# Side-chain swaps in a nanobody against a KfrA protein

The target is a KfrA N-terminal DNA-binding domain-containing protein from Gammaproteobacteria.

Target sequence: MKHKFIDVKEMKVIESILNKWSGKLTWDLFAVSVARALDKPSISKFTLMSYEPVKQAFNLRKKTLREAKSTIIASMADVTIDMLIKENEELRNQISHLKKLLEEKESLWVDQYRRWQYNLSQMPNVDLATLDRPLVKK

Starting nanobody, numbered sequentially along the chain: QVQLVESGGGLVQPGGRLRLSCAASGFTFYLTDFQWYRQSPGTERELVAAIESDGDSADYGDSVKGRFTISRDNAKTTVYLEMNSLKPEDTATYYCSADYDGETYWGRGTQVTVSS

Predicted starting complex, target first:
């Protein structure tokens, strides 16, 4: 018997998975979810595809999800797309500016460290080896 | 109108090879899932190979795995089934099917006969 792995109870579980599905629907992702819900280590997507009620439910859900995505995109209008482009450009400009500031600060820190290192090397009675250690408490 | 036209079938000796083509028209090809089925007289239609629209996700029946390869060419709107190491039990009418807009569409089929 070809469908002794997909009974009425299992078909209801499968339909529930499809009805609650969000995001991208593929046979690979669906097969993983069905296996988990039926407490099996794995189920071949080929087995699921061969069972006509499952295939039809999958195809119908995939159509419904595609239609919902198209409706959302249409309702987001040209104004929304223009806003996202503008915001993206502004964020890129901010990142560039922050990177430049960071580079300038890093250069200043290196210069300051080199100056301190030189000045300390010229001071009498300074033991440079102790500068890497916590100061002794009194 | 959605149409699927298979071609490339024929008579071949055991161990031979054939390439089936399925020319598809009337729908958005790159969003469509395709399958190859086969049917011998007196048997139920058997799913042989499937290719999903997302990427190169292909899968095969156990009896043909390693011997058959399904592929698609979006520019030519054509699905292929490359059949190697053909056996007499591969003799069947091969059908292309497409899952489009919540419906499944079928071609008319092409006959493949493997006989010594």
């Amino acid at each position: 018997m070809k469908h002794k792995f997909i009974d009425v109870k299992e078909m209801k579980v499968i339909e529930s998975i499809l009805n609650k599905w969000s995001g991208k629907l593929t046979w690979d992702l669906f097969a993983v979810s069905v296996a988990r819900a039926l407490d099996k280590p794995s189920i071949s997507k080929f087995t699921l595809m061969s069972y006509e009620p499952v295939k039809q439910a999958f195809n119908l859900r995939k159509k419904t999800l595609r239609e919902a995505k198209s409706t959302i995109i249409a309702s987001m209008a040209d104004v929304t797309i223009d806003m996202l482009i503008k915001e993206n450009e502004e964020l890129r400009n901010q990142i560039s500016h922050l990177k430049k500031l960071l580079e300038e600060k890093e250069s200043l820190w290196v210069d300051q460290y080199r100056r301190w290192q030189y000045n300390l090397s010229q001071m009498p009675n300074v033991d440079l080896a102790t500068l890497d250690r916590p100061l002794v408490k009194k | 109108q959605v149409q699927l036209v298979e071609s490339g079938g024929g008579l071949v000796q055991p161990g031979g090879r054939l390439r089936l083509s399925c020319a598809a028209s009337g729908f958005t090809f790159y969003l469509t899932d395709f399958q190859w089925y086969r049917q011998s007289p007196g048997t139920e239609r058997e799913l042989v190979a499937a290719i999903e629209s997302d990427g190169d996700s292909a899968d095969y029946g156990d009896s043909v795995k390693g011997r058959f390869t399904i592929s698609r060419d979006n520019a030519k709107t054509t699905v292929y089934l490359e059949m190697n190491s053909l056996k007499p039990e591969d003799t069947a009418t091969y059908y292309c099917s497409a899952d489009y807009d919540g419906e499944t569409y079928w071609g008319r089929g092409t006959q493949v006969t493997v006989s010594s």

All structures and binding effects described here are computed predictions rather than measurements.

## D54E

If D54E is introduced, the predicted verdict for binding is no change. In CDR2, D54 lies against target K24 and T26 and forms a salt bridge with K24. The longer glutamate still touches K24 but pairs with target R66, apparently an even trade. The starting nanobody remains the template, the best design so far and the basis for each new mutant.

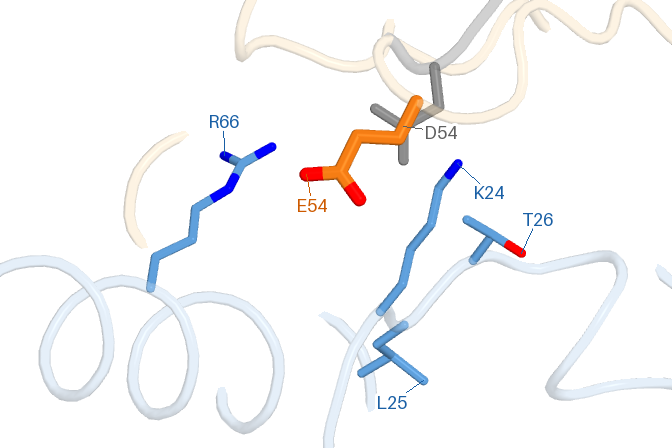
D54E, with the old side chain in gray, the new one in orange, and target K24, L25, T26 and R66 in blue. In every panel, a dashed line is a polar contact in that particular model; the description keeps to bonds found in a majority of the models.

## D33I/A50V/A58L/D99T

Computed against the template, D33I/A50V/A58L/D99T is negative for binding. Binder D33 and D99 form salt bridges with target K62 and K55, respectively, and the swaps remove those acids. That could explain the loss, but the alanines grow at the same time, and the mutant cannot be placed reliably on the target.

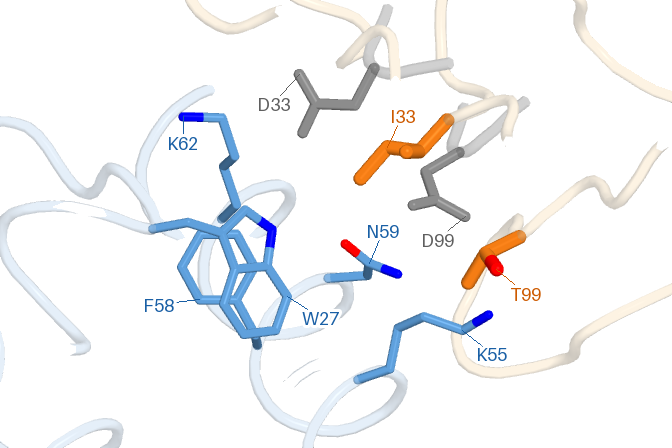
D99T and D33I near target W27, K55, N59 and K62.

## T104W

Basically, T104W pushes predicted binding downward. In CDR3, T104 only grazes target K55 and N59. An indole may be too bulky beside these polar helix residues, although the mutant's position is too uncertain to show a clash.

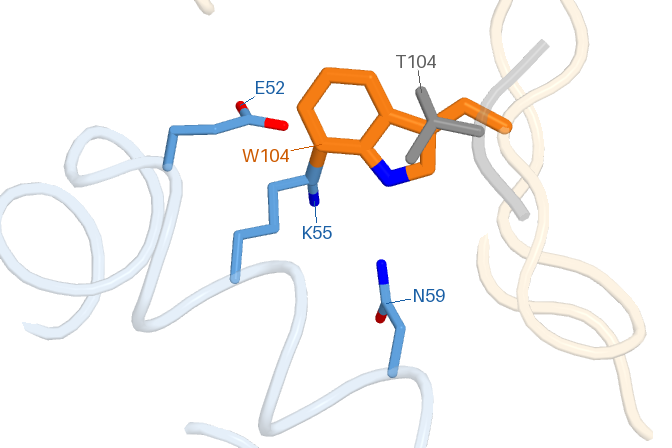
T104W beside target E52, K55 and N59.

## E52M

Binding is modelled for E52M, which neither helps nor hurts. Binder E52 rests against target T26 and W27 and hydrogen-bonds to the W27 backbone. Methionine's contacts are unresolved, but the tie suggests that the carboxylate is dispensable.

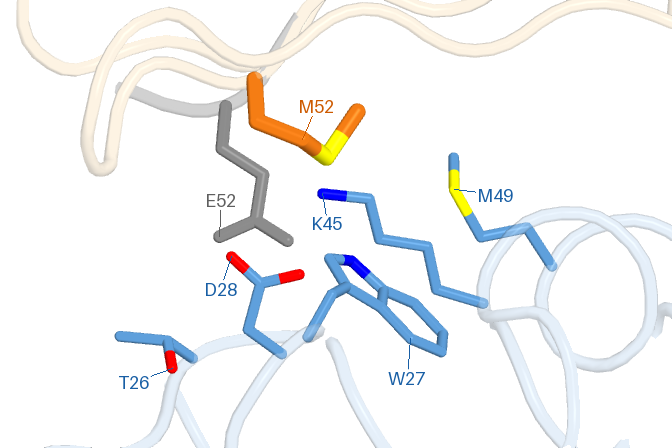
E52M with target T26, W27, K45 and M49.

## D59I

The binder receives D59I, and the expected outcome for binding is no change. Isoleucine keeps the aspartate's contacts with target K45 and F46 and also reaches W27. Among other shifts, hydrogen bonds from binder Y37 to target K55 and from binder S57 to target D28 disappear, perhaps cancelling the extra packing.

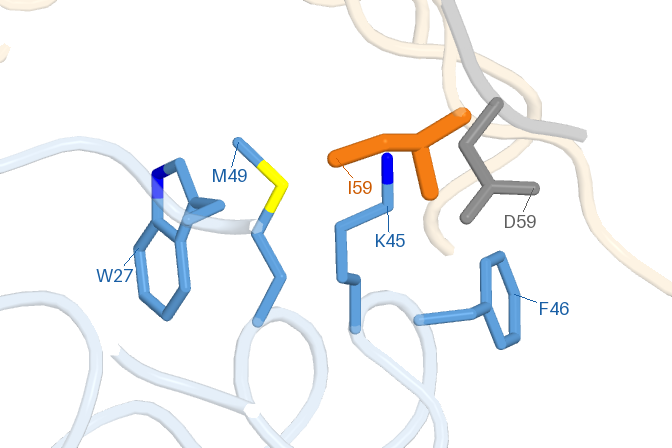
D59I near target W27, K45, F46 and M49.

## E52W

If E52W is introduced, the prediction is improved binding. The glutamate's backbone hydrogen bond goes, and tryptophan settles against target W27, K45 and M49. A broad ring plausibly suits this patch of aromatic, thioether and lysine methylene groups better than a slender glutamate or methionine does.

Elsewhere, binder A50 shifts from target M49 to F46, binder D101 gains a salt bridge with target R66, and binder D33 loses its bridge to target K62. This mutant becomes the template.

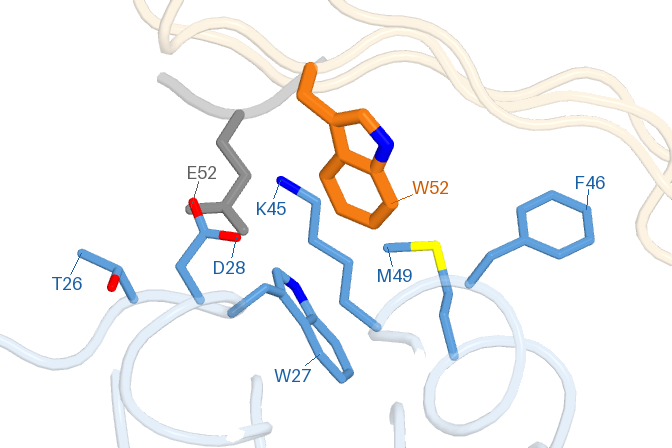
E52W among target T26, W27, K45, F46 and M49.

## Y100W

Computed against the new template, Y100W is flat for binding. Neither ring makes lasting contact with the target from this CDR3 position, which fits the result. The template keeps its tyrosine.

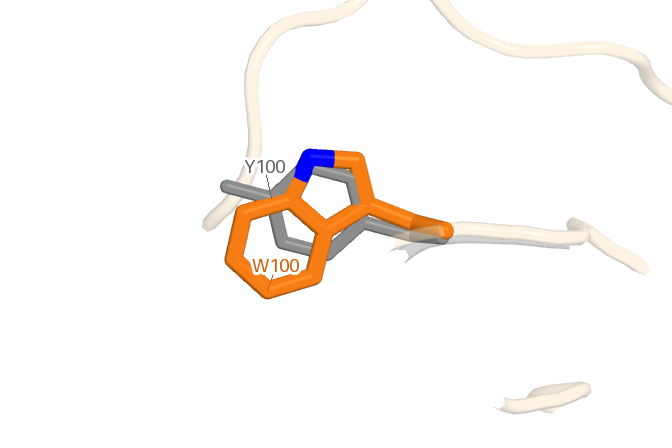
Y100W, with the old binder laid onto the new pose and no target residue close enough to draw.

## A50I

In short, A50I moves expected binding downward. Alanine touches target F46, while isoleucine touches both F46 and M49, so the contacts alone do not explain the decline. Possibly a branched side chain disturbs the fit of nearby binder W52.

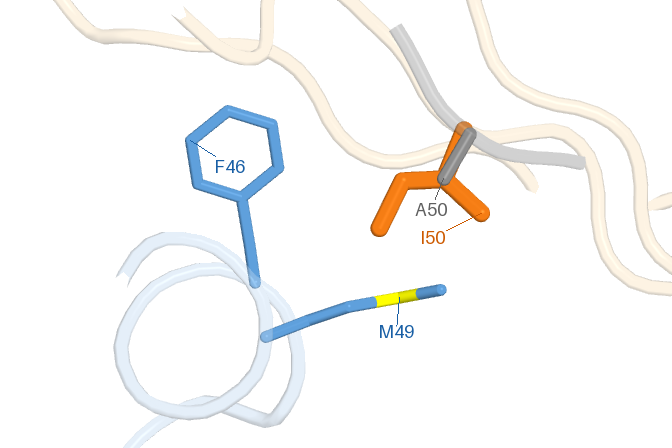
A50I beside target F46 and M49.

## D33E/W52E

Binding is evaluated for D33E/W52E, which hurts it in the model. Binder D33 now only brushes target W27, whereas binder W52 covers target W27, K45 and M49. No dependable arrangement emerges for the mutant. Undoing the earlier tryptophan gain is the likely cost, though D33E may contribute.

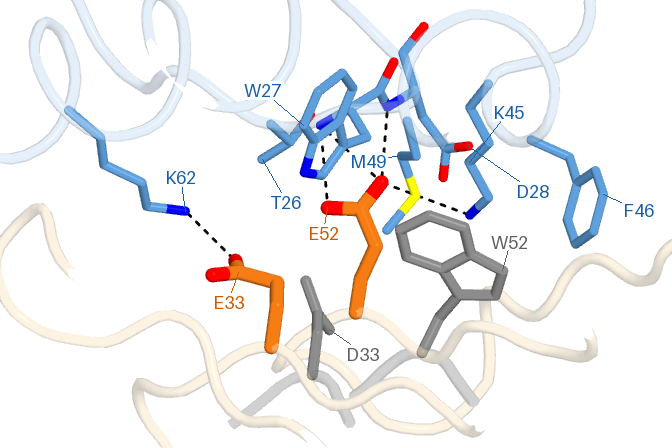
W52E and D33E with target W27, K45, M49 and K62.

## G102R

The swap G102R is made, and the predicted outcome is a decline in binding. The glycine skims target N59 and K63. Arginine adds bulk and positive charge beside a basic stretch of helix; either could be unwelcome, but its contacts cannot be assigned.

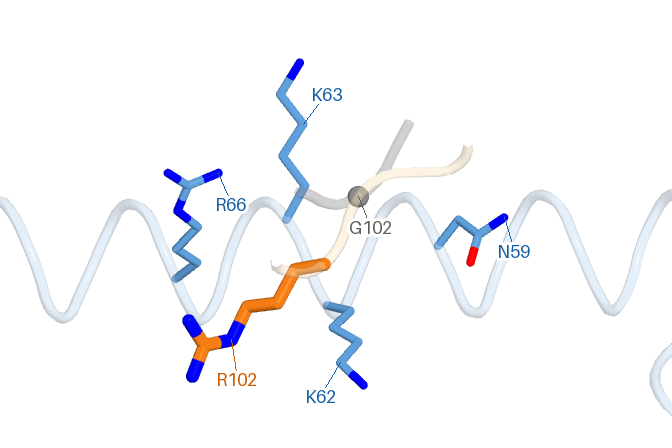
G102R near target N59, K62, K63 and R66.

## L31E/D54E/Y100W/E103G

If L31E/D54E/Y100W/E103G is introduced, the computed verdict is improvement. Binder D54 sits near the like charge of target D28, whereas E54 forms a salt bridge with target K24. E103G gives up a bridge to target K63, which binder D101 takes over, while binder D99 and T104 close onto target N59 and K55, respectively. Binder positions 31 and 100 have no persistent contact before or after.

Better charge pairing is a reasonable reading, but no single swap earns the credit, and D54E and Y100W are each neutral alone in earlier mutants. All four enter the template.

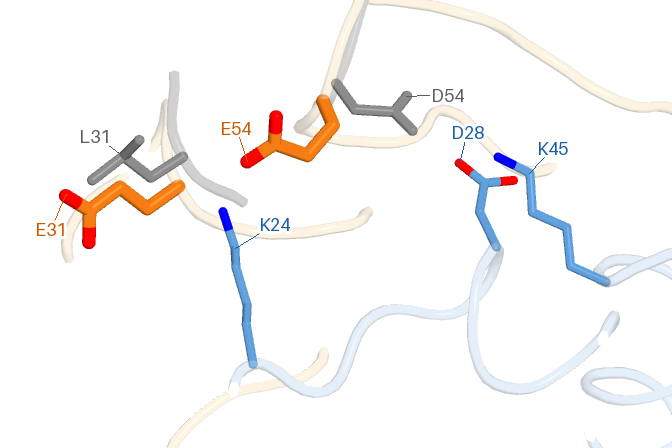
D54E and L31E with target K24, D28 and K45.

## W52G/D101E

Set against the template, W52G/D101E computes as negative for binding. Glycine abandons the tryptophan's contacts with target W27, K45 and M49. Binder E101 keeps the bridge to target R66 but loses K63 and approaches the acidic E67. New salt bridges from binder E31 and D33 to target R66 and K62 apparently fail to compensate.

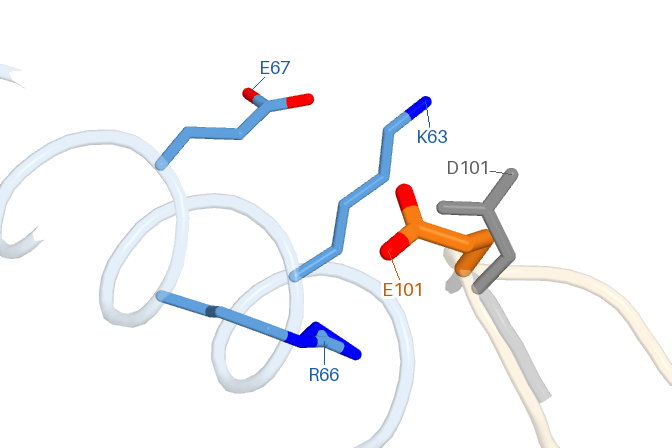
D101E beside target K63, R66 and E67.

## D59Y/G103N

Basically, D59Y/G103N drives predicted binding sharply downward. Binder D59 lies against target F46, and binder G103 lightly touches target N59. Tyrosine may crowd the interface, or asparagine may restrict the CDR3 backbone. Without a trustworthy placement, the two cannot be separated.

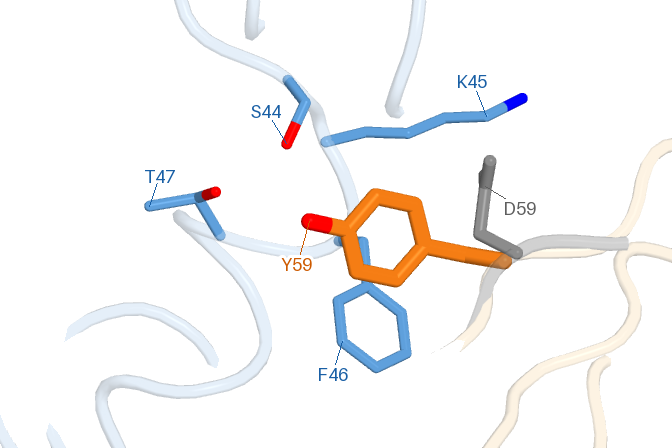
D59Y laid onto the template's pose, near target S44, K45, F46 and T47.

## F34L/G55D

Binding is modelled for F34L/G55D, which helps. Neither binder position holds a steady contact before or after, so the interface offers no direct explanation. Altered loop support or longer-range attraction to the target's lysines is conceivable. Both swaps are carried forward.

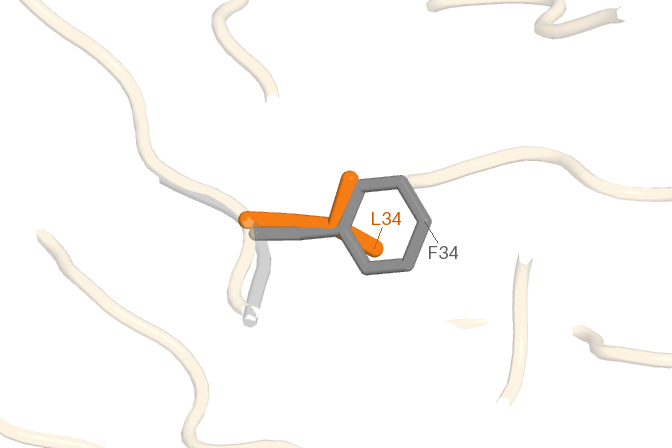
F34L, with no target residue close enough to draw.

## Q35L/G102Y

The binder takes Q35L/G102Y, and the expected outcome is a steep decline. Binder Q35 leans on target M49 and hydrogen-bonds to K55, a bond that leucine's side chain cannot make. Tyrosine adds a ring where binder G102 skirts target N59, L60 and K63. Both swaps may cost something, and the mutant's binding geometry is uncertain.

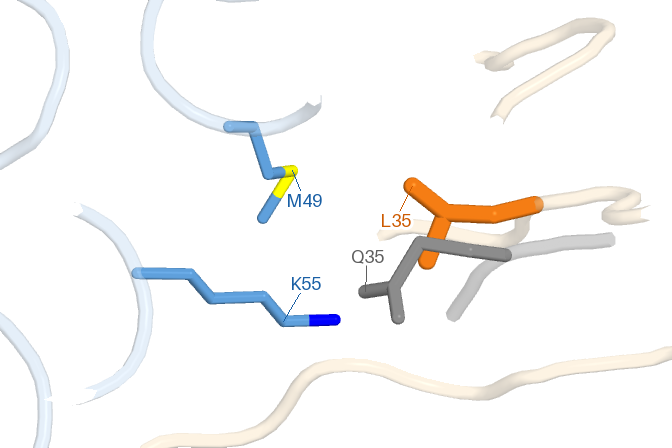
Q35L beside target M49 and K55.

## A50W/D59M

If A50W/D59M is introduced, the predicted verdict is severe impairment. Both original side chains touch target F46, and the mutant finds no well-defined seat. Crowding at binder position 50 would agree with A50I, although methionine's share is unknown.

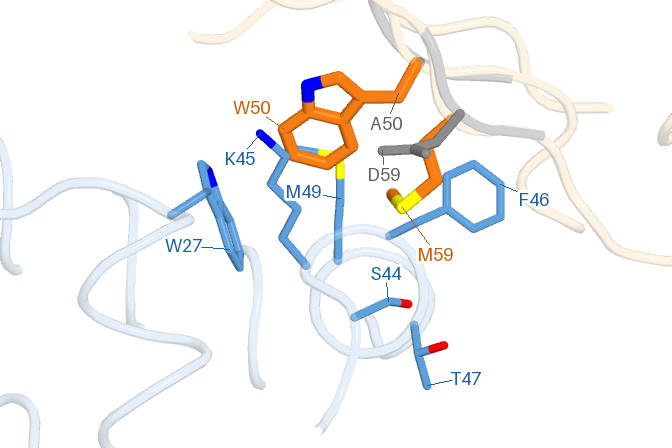
A50W and D59M laid onto the template's pose, near target W27, K45, F46 and M49.

## D59G

Computed against the template, D59G is positive for binding. Glycine retains only a glancing contact with target F46, and binder A50 and T104 lose some packing. However, target K45 gains a salt bridge from binder D55 and a hydrogen bond from binder S57. Removing the side chain may let CDR2 settle around that lysine, outweighing the approach of D55 to the acidic target D28. D59G joins the template.

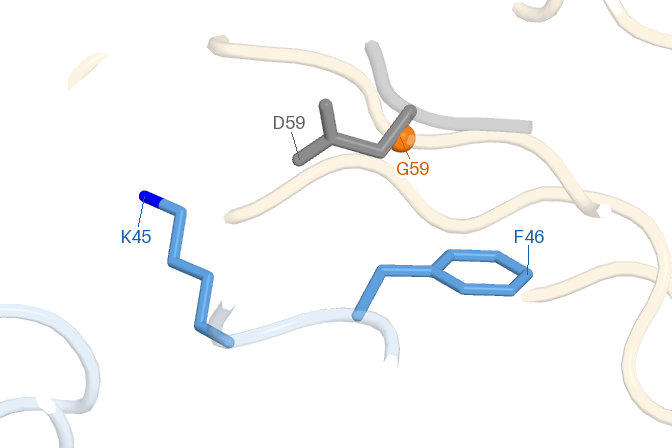
D59G beside target K45 and F46.

## D101E

Essentially, D101E moves predicted binding nowhere. The aspartate bridges to target K63 and R66, while glutamate merely brushes K63, so the contacts would suggest a loss. Those bridges may be worth little, which points to W52G as the likelier cost in W52G/D101E, albeit on a different template. The aspartate stays.

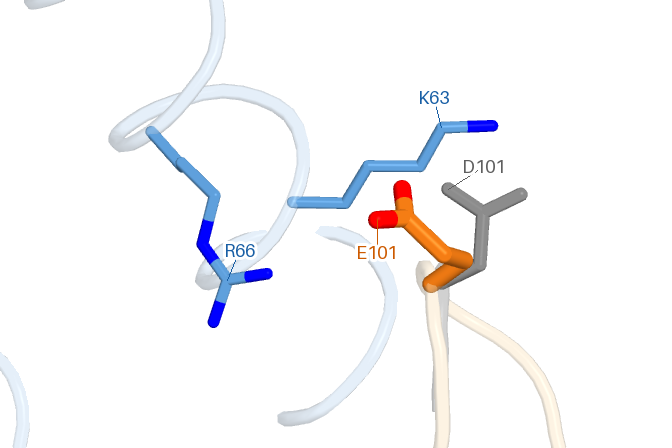
D101E with target K63 and R66.

## The resulting design

The best design carries L31E/F34L/E52W/D54E/G55D/D59G/Y100W/E103G. It is predicted to bind far better than the starting nanobody, with moderate confidence in the modelled interface.

Final sequence: QVQLVESGGGLVQPGGRLRLSCAASGFTFYETDLQWYRQSPGTERELVAAIWSEDDSAGYGDSVKGRFTISRDNAKTTVYLEMNSLKPEDTATYYCSADWDGGTYWGRGTQVTVSS

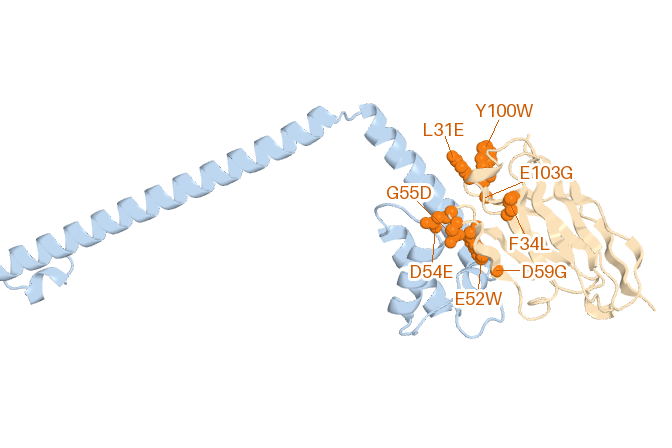
The final complex, with the target in pale blue, the binder in pale orange and side chains that differ from the start as orange spheres.

## What this target wants from a binder

The predictions favor a hydrophobic center with polar and acidic groups around it. Binder position 52 does best as tryptophan, covering target W27, K45, F46 and M49, while framework L47 meets target F46, M49 and S50. Nearby, small residues are preferred: alanine at binder position 50 and glycine at 59.

Around that center, the model favors partners for the target's lysines. Binder Q35, Y37 and T104 hydrogen-bond to target K55, and binder D99 adds a salt bridge to it and a hydrogen bond to target N59. Binder D55 and S57 engage target K45. Binder D101 pairs with target K63 and R66, although glutamate fares about as well.

The predictions argue against losing W52, enlarging binder positions 50 or 104, or putting arginine at 102. Mutants that strip the polar groups from Q35 or the charge from D99 also fare poorly, though always alongside other swaps. Extra hydrophobic contact does not by itself improve predicted binding: isoleucine touches more of the target at both 50 and 59, and helps at neither.